# Mutating a nanobody against an antibiotic biosynthesis monooxygenase

Our target was the antibiotic biosynthesis monooxygenase from Wenzhouxiangella sp. XN24.

Target sequence: MFGLLGKIIALHGKREALARVLIDGVGGMPGCLSYIVAYDLQDEDALWVTEVWENKESHEASLSVPSVQDAISEGRSLIWTFGERFETTPVGGTVSARLRKAIRKDGPGETAVPMFTPR

Starting nanobody, numbered sequentially rather than by an antibody scheme: QVQLVESGGGLVRPGGSLRLSCAASGSTGSIDMMGWYRQAPGKQRELVARILSDGITAYADSVKGRFTISRDNAKNAVYLQMNSLKPEDTAVYYCNAITNFLLLRQYWGQGTQVTVSS

In silico complex, binder last:
């Protein structure tokens, strides 16, 4: 498994728009096991992305997918710059389908769904 | 790989001007964003200006109206015109390039010193 943790600084007032573009554009890619976008609590323009991929090759291959390229093109105009970036080797953990529901904020309750469930 | 070489730093009096240059070489076809950071002694490195491959610019509030970033796509170069320089602008200035991928690879130059002093 291949993991990433990165900080992205949006243009002032654009953090929410950037988060939407990232979640919609990348989170469903083949080989993506987890893709979580979170707001930084101290910097109102900063967000963090945590990613887990089956392997580094899957992550690199996702950059050739048209929907990812569209997301990159739309998102980069919302970016001021990038902060810290860390590559990791994930060794285990759990992911709950409730995270996807929490981001939506308006759906009914659901049971946990494994992150590998086809959609 | 991308290599970045800065030039144009120096000593200047308050109110003066300098023009920084940064030349990129190597695998430059994927560069989406280039910018200038600065780091004063005892302070964190901060982005002062950046330019996208399509020419869209953004500036830190502290330099708006005084600094202008520009690019020459044919030369893979970026420039920072610094006018109305203040002692607070004294720092090492670093060129930065970011590739157009979700991998967000960054490349840095070695820096050029700008000193604004009476």
């Amino acid at each position: 498994m291949f993991g990433l943790l990165g900080k992205i600084i949006a243009l002032h007032g654009k953090r929410e728009a950037l988060a939407r573009v990232l979640i919609d554009g990348v989170g469903g890619m083949p080989g993506c096991l987890s893709y979580i976008v979170a707001y930084d609590l101290q910097d109102e323009d900063a967000l963090w992305v945590t990613e887990v991929w089956e392997n580094k090759e899957s992550h690199e291959a996702s950059l050739s997918v048209p929907s990812v390229q569209d997301a990159i093109s739309e998102g980069r105009s919302l970016i001021w710059t990038f902060g810290e970036r860390f590559e990791t080797t994930p060794v285990g953990g759990t992911v709950s389908a409730r995270l996807r529901k929490a981001i939506r904020k308006d759906g009914p309750g659901e049971t946990a769904v494994p992150m590998f469930t086809p959609r | 790989q991308v290599q970045l070489v800065e030039s144009g730093g120096g000593l200047v009096r308050p109110g003066g001007s300098l023009r920084l240059s940064c030349a990129a070489s190597g695998s430059t076809g994927s560069i989406d964003m280039m910018g200038w950071y600065r780091q004063a002694p005892g302070k964190q490195r901060e982005l002062v200006a950046r330019i996208l491959s399509d020419g869209i610019t953004a500036y830190a509030d502290s330099v708006k109206g005084r600094f202008t970033i520009s690019r020459d796509n044919a030369k893979n170069a970026v420039y920072l015109q610094m006018n109305s320089l203040k002692p607070e602008d004294t720092a090492v200035y670093y060129c930065n390039a970011i590739t157009n991928f979700l991998l967000l690879r960054q490349y840095w130059g070695q820096g050029t010193q700008v000193t604004v002093s009476s």

Every structure and binding outcome here was predicted by computer, not measured.

## Variant 1: L to Y at position 102

We began in the binder's CDR3, with L to Y at position 102. Against the starting design, this mutation won on predicted binding by a wide margin.

The leucine had rested against L63, V68 and I72, a hydrophobic patch on the target's helices. Tyrosine kept those contacts, reached the target's V26 and H59, and hydrogen-bonded to its S62. The ring probably filled the site more fully, while the hydroxyl suited its polar edge. This variant became the incumbent, the design on which the next mutations were made.

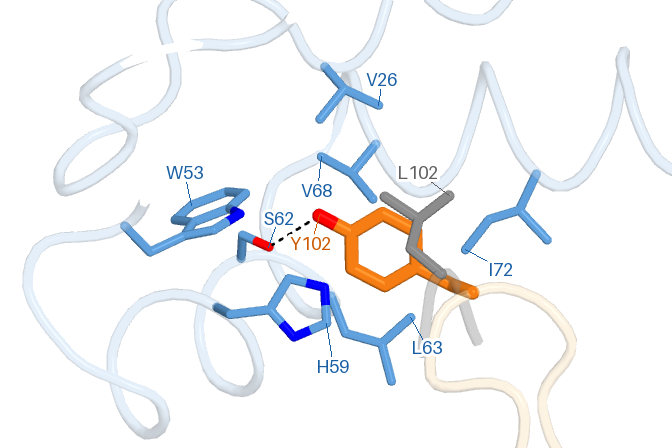
L to Y at position 102, with the old side chain in gray, the new one in orange, and target residues including H59, S62, L63, V68 and I72 in blue. Throughout, dashed lines are the polar contacts of just the one model drawn; the discussion ignores those that don't recur across predictions.

## Variant 2: S to D at position 53 and I to D at position 56

Next came a pair in CDR2, S to D at position 53 and I to D at position 56. With both, computed binding came out stronger than for the incumbent.

The serine's hydrogen bond to target R76 became a salt bridge. Position 56, previously without a steady partner, now just grazed target S77. Extra negative charge near an arginine may have helped, but the mutations arrived together, so neither could take the credit alone. Both were carried forward.

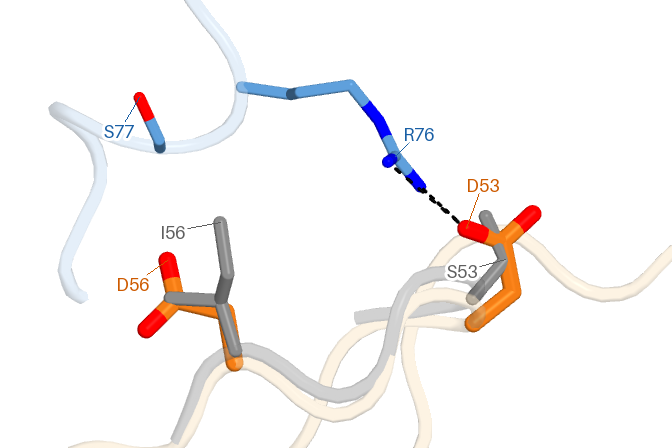
S to D at position 53 and I to D at position 56, with target R76 and S77.

## Variant 3: R to I at position 50

When R to I at position 50 was applied to the same loop, predicted binding went down steeply.

The arginine had done two jobs, donating a hydrogen bond to the backbone of target I79 and lying against target W80. Isoleucine, shorter and branched, had no side-chain donor to offer. The variant could not be placed reliably on the target, so that explanation was an inference from the old contacts. We kept the incumbent.

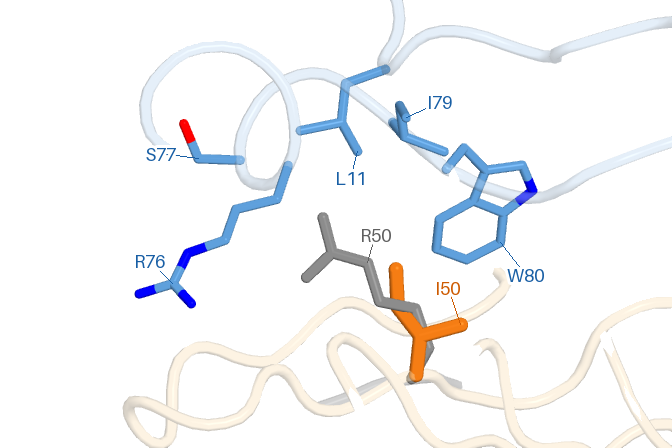
R to I at position 50, with target R76, S77, I79 and W80.

## Variant 4: R to S at position 50 and L to V at position 52

Once the binder acquired R to S at position 50 and L to V at position 52, the complex was predicted to be far less stable.

In the incumbent, the binder's L52 leaned on target R76, while its R50 held target I79 and W80. Both replacements were shorter and plausibly fell short of those partners, although no trustworthy pose emerged to show it. Neither was retained.

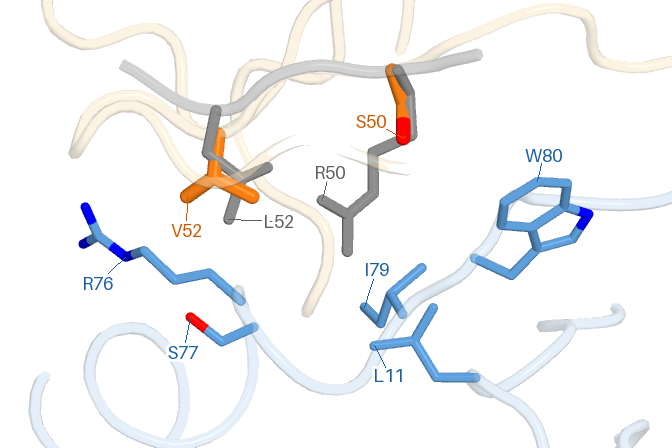
R to S at position 50 and L to V at position 52, with target R76, I79 and W80.

## Variant 5: M to L at position 33 and R to M at position 50

Incorporating M to L at position 33, in CDR1, with R to M at position 50 greatly reduced predicted affinity.

The binder's M33 had only brushed target W80. At position 50, methionine preserved a long, flexible chain but gave up the charged group that had bonded to target I79. That hinted that length was insufficient, though the binding arrangement was uncertain and the CDR1 mutation could have contributed. The incumbent stood.

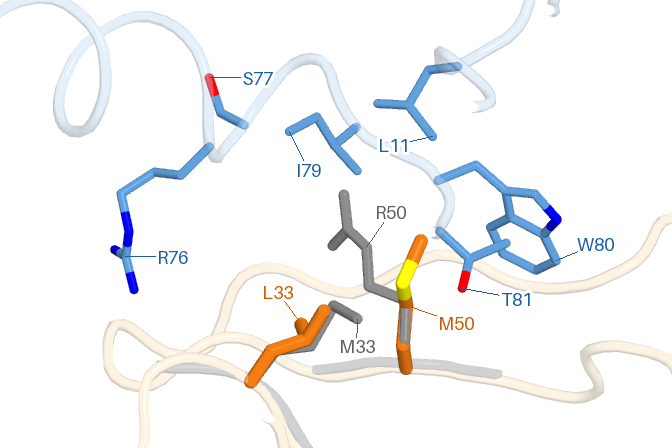
M to L at position 33 and R to M at position 50, laid onto the earlier design's pose, with target I79, W80 and T81.

## Variant 6: Y to L at position 102

Then Y to L at position 102 restored the starting residue. Relative to the incumbent, it made the nanobody a much poorer predicted binder.

Leucine still touched target L63 and I72, but the contacts with target H59 and V68 disappeared, along with the hydrogen bond to its S62. Elsewhere, the binder's D32 lost a backbone hydrogen bond with target R76. We had now seen the preference for tyrosine in both directions, and it stayed.

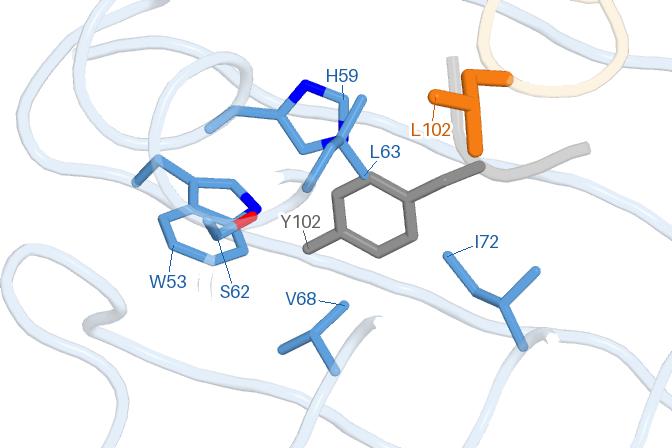
Y to L at position 102, with target H59, S62, L63, V68 and I72.

## Variant 7: F to M at position 101 and L to V at position 104

On either side of that tyrosine came F to M at position 101 and L to V at position 104. Against the incumbent, the pair won on predicted binding.

Methionine kept the phenylalanine's contacts with target R76 and F82 and added target I79. Valine sat against target F82 and R85, just as leucine had, and the binder's M33 picked up target F82. The smaller side chains may have fitted more comfortably around that aromatic ring, though their separate effects were unknown. This became the new incumbent.

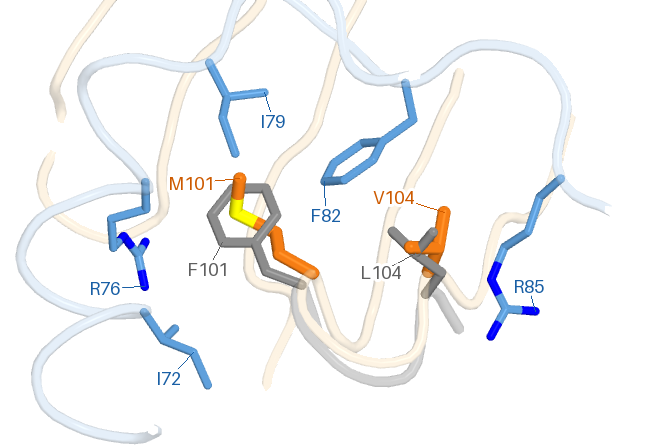
F to M at position 101 and L to V at position 104, with target R76, I79, F82 and R85.

## Variant 8: L to D at position 52

With L to D at position 52, back in CDR2, modelled binding came out far weaker than for the incumbent.

You might have expected an aspartate beside target R76 to form a salt bridge, but it merely lay against the arginine. The binder's D32 formed one instead, and its M33 lost target F82. Position 52 probably needed a nonpolar surface against the arginine's side chain, where a carboxylate would shed water for little return. The leucine stayed.

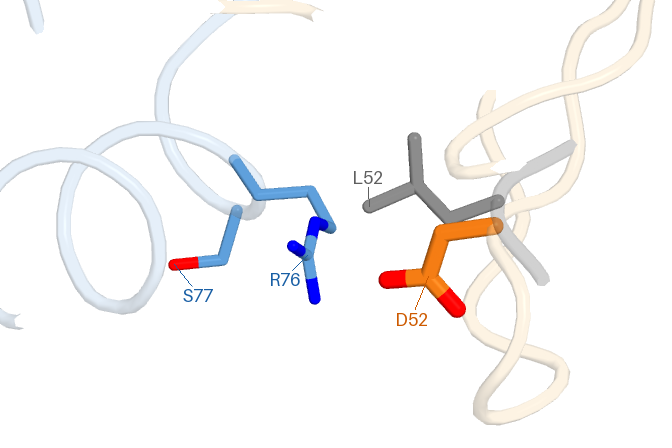
L to D at position 52, with target R76 and S77.

## Variant 9: R to I at position 105

When R to I at position 105 was applied to CDR3, predicted binding stayed about flat.

The arginine had formed a salt bridge with E60 on a target helix, whereas isoleucine found no lasting partner. The bridge apparently contributed little, as often happens when water competes for both charges. A tie did not displace the incumbent.

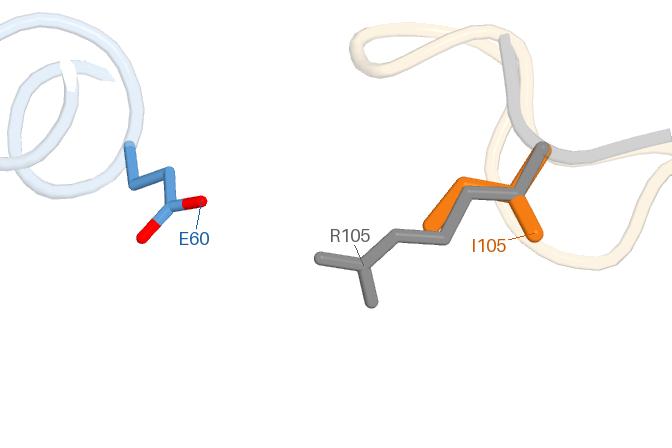
R to I at position 105, with target E60.

## Variant 10: R to L at position 50

Once the binder acquired R to L at position 50, the modelled complex was much less stable.

Leucine could in principle have covered some of target W80, but its side chain could not bond to the backbone of target I79, and no dependable pose was found. Like isoleucine earlier, it suggested that hydrophobicity alone could not replace this arginine. The mutation was dropped.

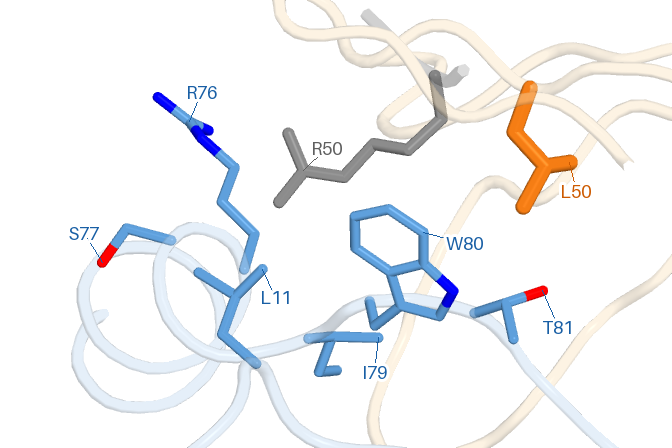
R to L at position 50, with target I79, W80 and T81.

## Variant 11: D to R at position 54 and Y to R at position 102

Incorporating D to R at position 54 and Y to R at position 102 reduced computed affinity.

Position 54 lost its glancing contact with target R76. The arginine at 102 hydrogen-bonded to target H59 and S62 and kept target L63 and I72, but missed V68. Meanwhile the binder's L103 lost target E60, and its D32 gained a salt bridge with target R76. Polar bonds perhaps could not make up for a ring on this largely hydrophobic patch, though the charge reversal at 54 may also have mattered. The incumbent remained.

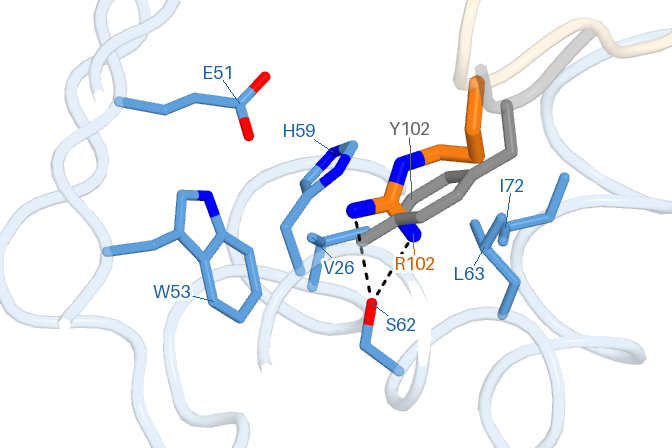
Y to R at position 102, with target H59, S62, L63 and I72.

## Variant 12: D to W at position 32 and N to I at position 100

Relative to the incumbent, D to W at position 32 with N to I at position 100 made the nanobody a poorer predicted binder.

In CDR1, tryptophan traded a backbone hydrogen bond with target R76 for packing against target R76 and F82. In CDR3, position 100 lost a faint contact with target L63.

The neighbours changed too. The binder's Y102 gained a backbone hydrogen bond with target H59 and contact with target E60, and its L103 reached target F2. But its M33 lost target F82, and its M101 lost target R76 and I79. The bulky tryptophan may have crowded out both methionines, although it was never tested alone. Neither mutation was kept.

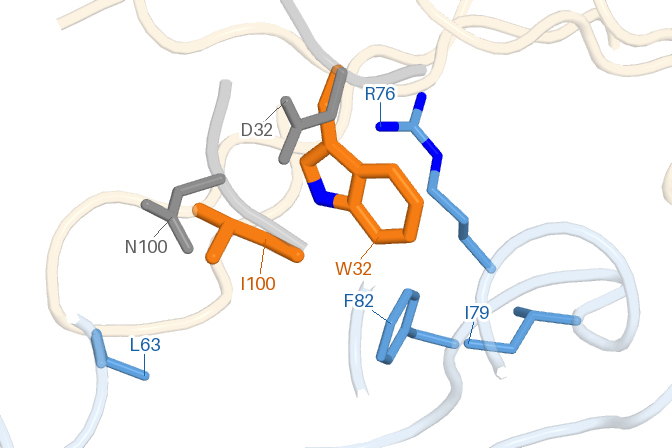
D to W at position 32 and N to I at position 100, with target L63, R76, I79 and F82.

## Variant 13: V to Q at position 104

Against the incumbent, V to Q at position 104 roughly tied on predicted binding.

Glutamine lay against the same target strand residues as valine, F82 and R85. This position seemed able to accept a longer, polar side chain that preserved the packing. We continued with valine.

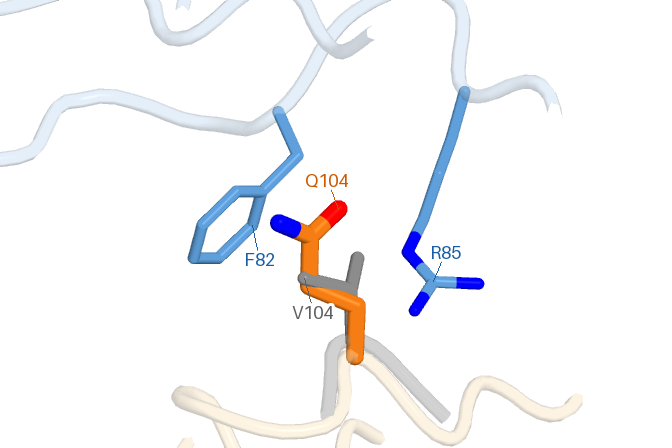
V to Q at position 104, with target F82 and R85.

## Variant 14: M to I at position 101

With M to I at position 101, computed binding came out about equal to the incumbent's.

Isoleucine retained target R76, I79 and F82, so either aliphatic side chain apparently served. The binder's R50 gained a hydrogen bond to the backbone of target S77, and its L52 also met that serine, while its M33 lost target F82. These shifts brought no net advantage, and methionine stayed.

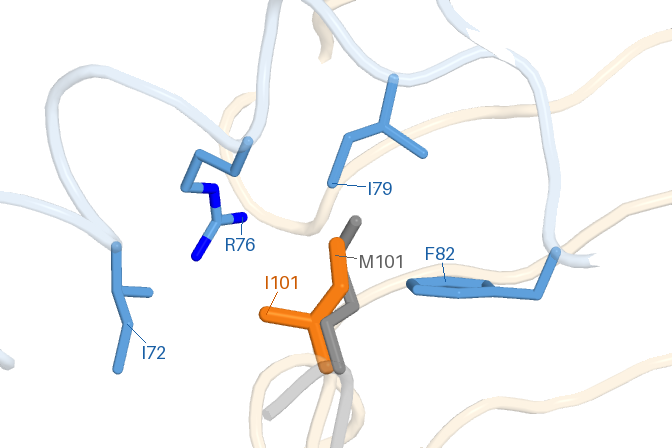
M to I at position 101, with target I72, R76, I79 and F82.

## Variant 15: R to Y at position 50 and L to D at position 52

When R to Y at position 50 and L to D at position 52 were applied together, predicted binding fell sharply.

Tyrosine offered a ring and a hydrogen-bond donor, but there was no credible pose in which to check them against target W80 and I79. The aspartate, replacing the leucine beside target R76, had already been very costly alone, so we learned little about the tyrosine itself. Both were discarded.

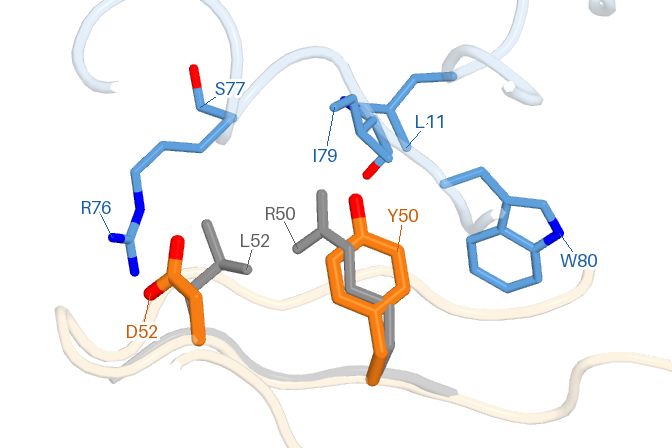
R to Y at position 50 and L to D at position 52, laid onto the earlier design's pose, with target R76, I79 and W80.

## Variant 16: R to E at position 50 and L to S at position 52

Once the binder acquired R to E at position 50 and L to S at position 52, the complex was expected to be far less stable.

Glutamate could not donate the arginine's hydrogen bond to target I79, and serine offered little nonpolar surface to target R76. Either loss might have been responsible, and the binder's placement was too uncertain to say more. The incumbent held.

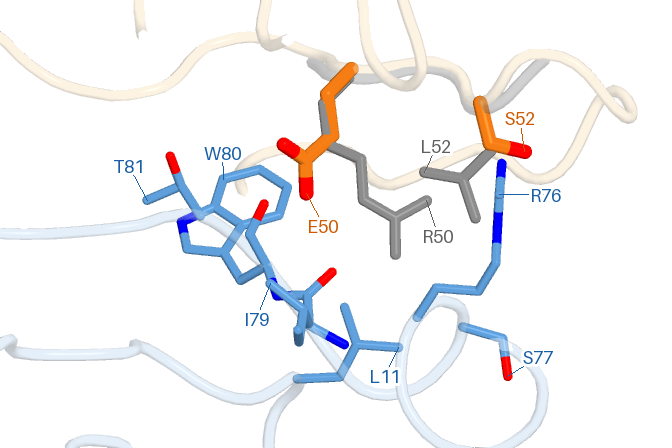
R to E at position 50 and L to S at position 52, with target R76, I79, W80 and T81.

## Variant 17: D to E at position 53 and M to I at position 101

Incorporating D to E at position 53 and M to I at position 101 left predicted affinity essentially unaltered.

Isoleucine again kept target R76, I79 and F82, and the binder's M33 again lost target F82. Glutamate preserved the charge at 53 but gave up the salt bridge to target R76, making no steady contact. Since the isoleucine alone had also tied, that particular bridge looked dispensable. The incumbent was unchanged.

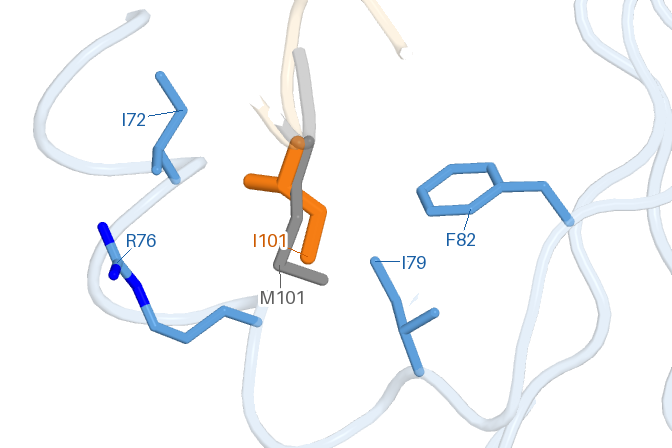
M to I at position 101, with target I72, R76, I79 and F82.

## Variant 18: R to N at position 50 and D to M at position 53

Relative to the incumbent, R to N at position 50 with D to M at position 53 made the nanobody a far poorer predicted binder.

Asparagine could donate a hydrogen bond but was probably too short to reach target I79, while methionine removed a negative charge beside target R76. No reliable pose confirmed either idea, though the single mutations at 50 made the missing arginine the likelier cause. Neither was adopted.

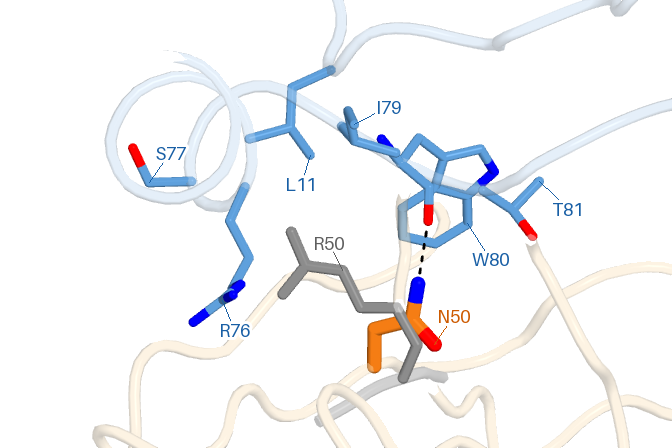
R to N at position 50, with target R76, I79, W80 and T81.

## The resulting design

The best design overall was variant 7. It carried S to D at position 53, I to D at position 56, F to M at position 101, L to Y at position 102 and L to V at position 104. It was predicted to bind far better than the starting nanobody, with a confidently modelled interface.

Final sequence: QVQLVESGGGLVRPGGSLRLSCAASGSTGSIDMMGWYRQAPGKQRELVARILDDGDTAYADSVKGRFTISRDNAKNAVYLQMNSLKPEDTAVYYCNAITNMYLVRQYWGQGTQVTVSS

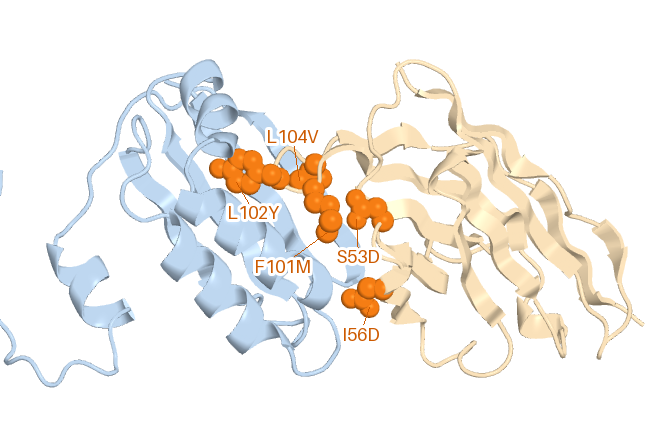
The whole final complex, with the target in pale blue, the binder in pale orange, and side chains that differ from the start as orange spheres.

## What this target wanted from a binder

The predictions favored three binder residues above all. Tyrosine at 102 covered the target's helical patch and bonded to its S62. Arginine at 50 joined the backbone of target I79 and lay against its W80. Leucine at 52 gave target R76 a nonpolar neighbour. The binder's Y37, L47, A58 and A60 also met the target strand at W80 and T81, but were never varied.

Around that core, the predictions favored aspartates at 53 and 56, introduced as a pair, with glutamate tolerated at 53. They accepted methionine or isoleucine at 101 and valine or glutamine at 104, beside target F82, and did not depend on the salt bridges from 53 or 105.

They disfavored every variant that replaced the arginine at 50, as well as aspartate at 52 and leucine at 102. Less severely, they disfavored arginines at 54 and 102 together, and tryptophan at 32 with isoleucine at 100.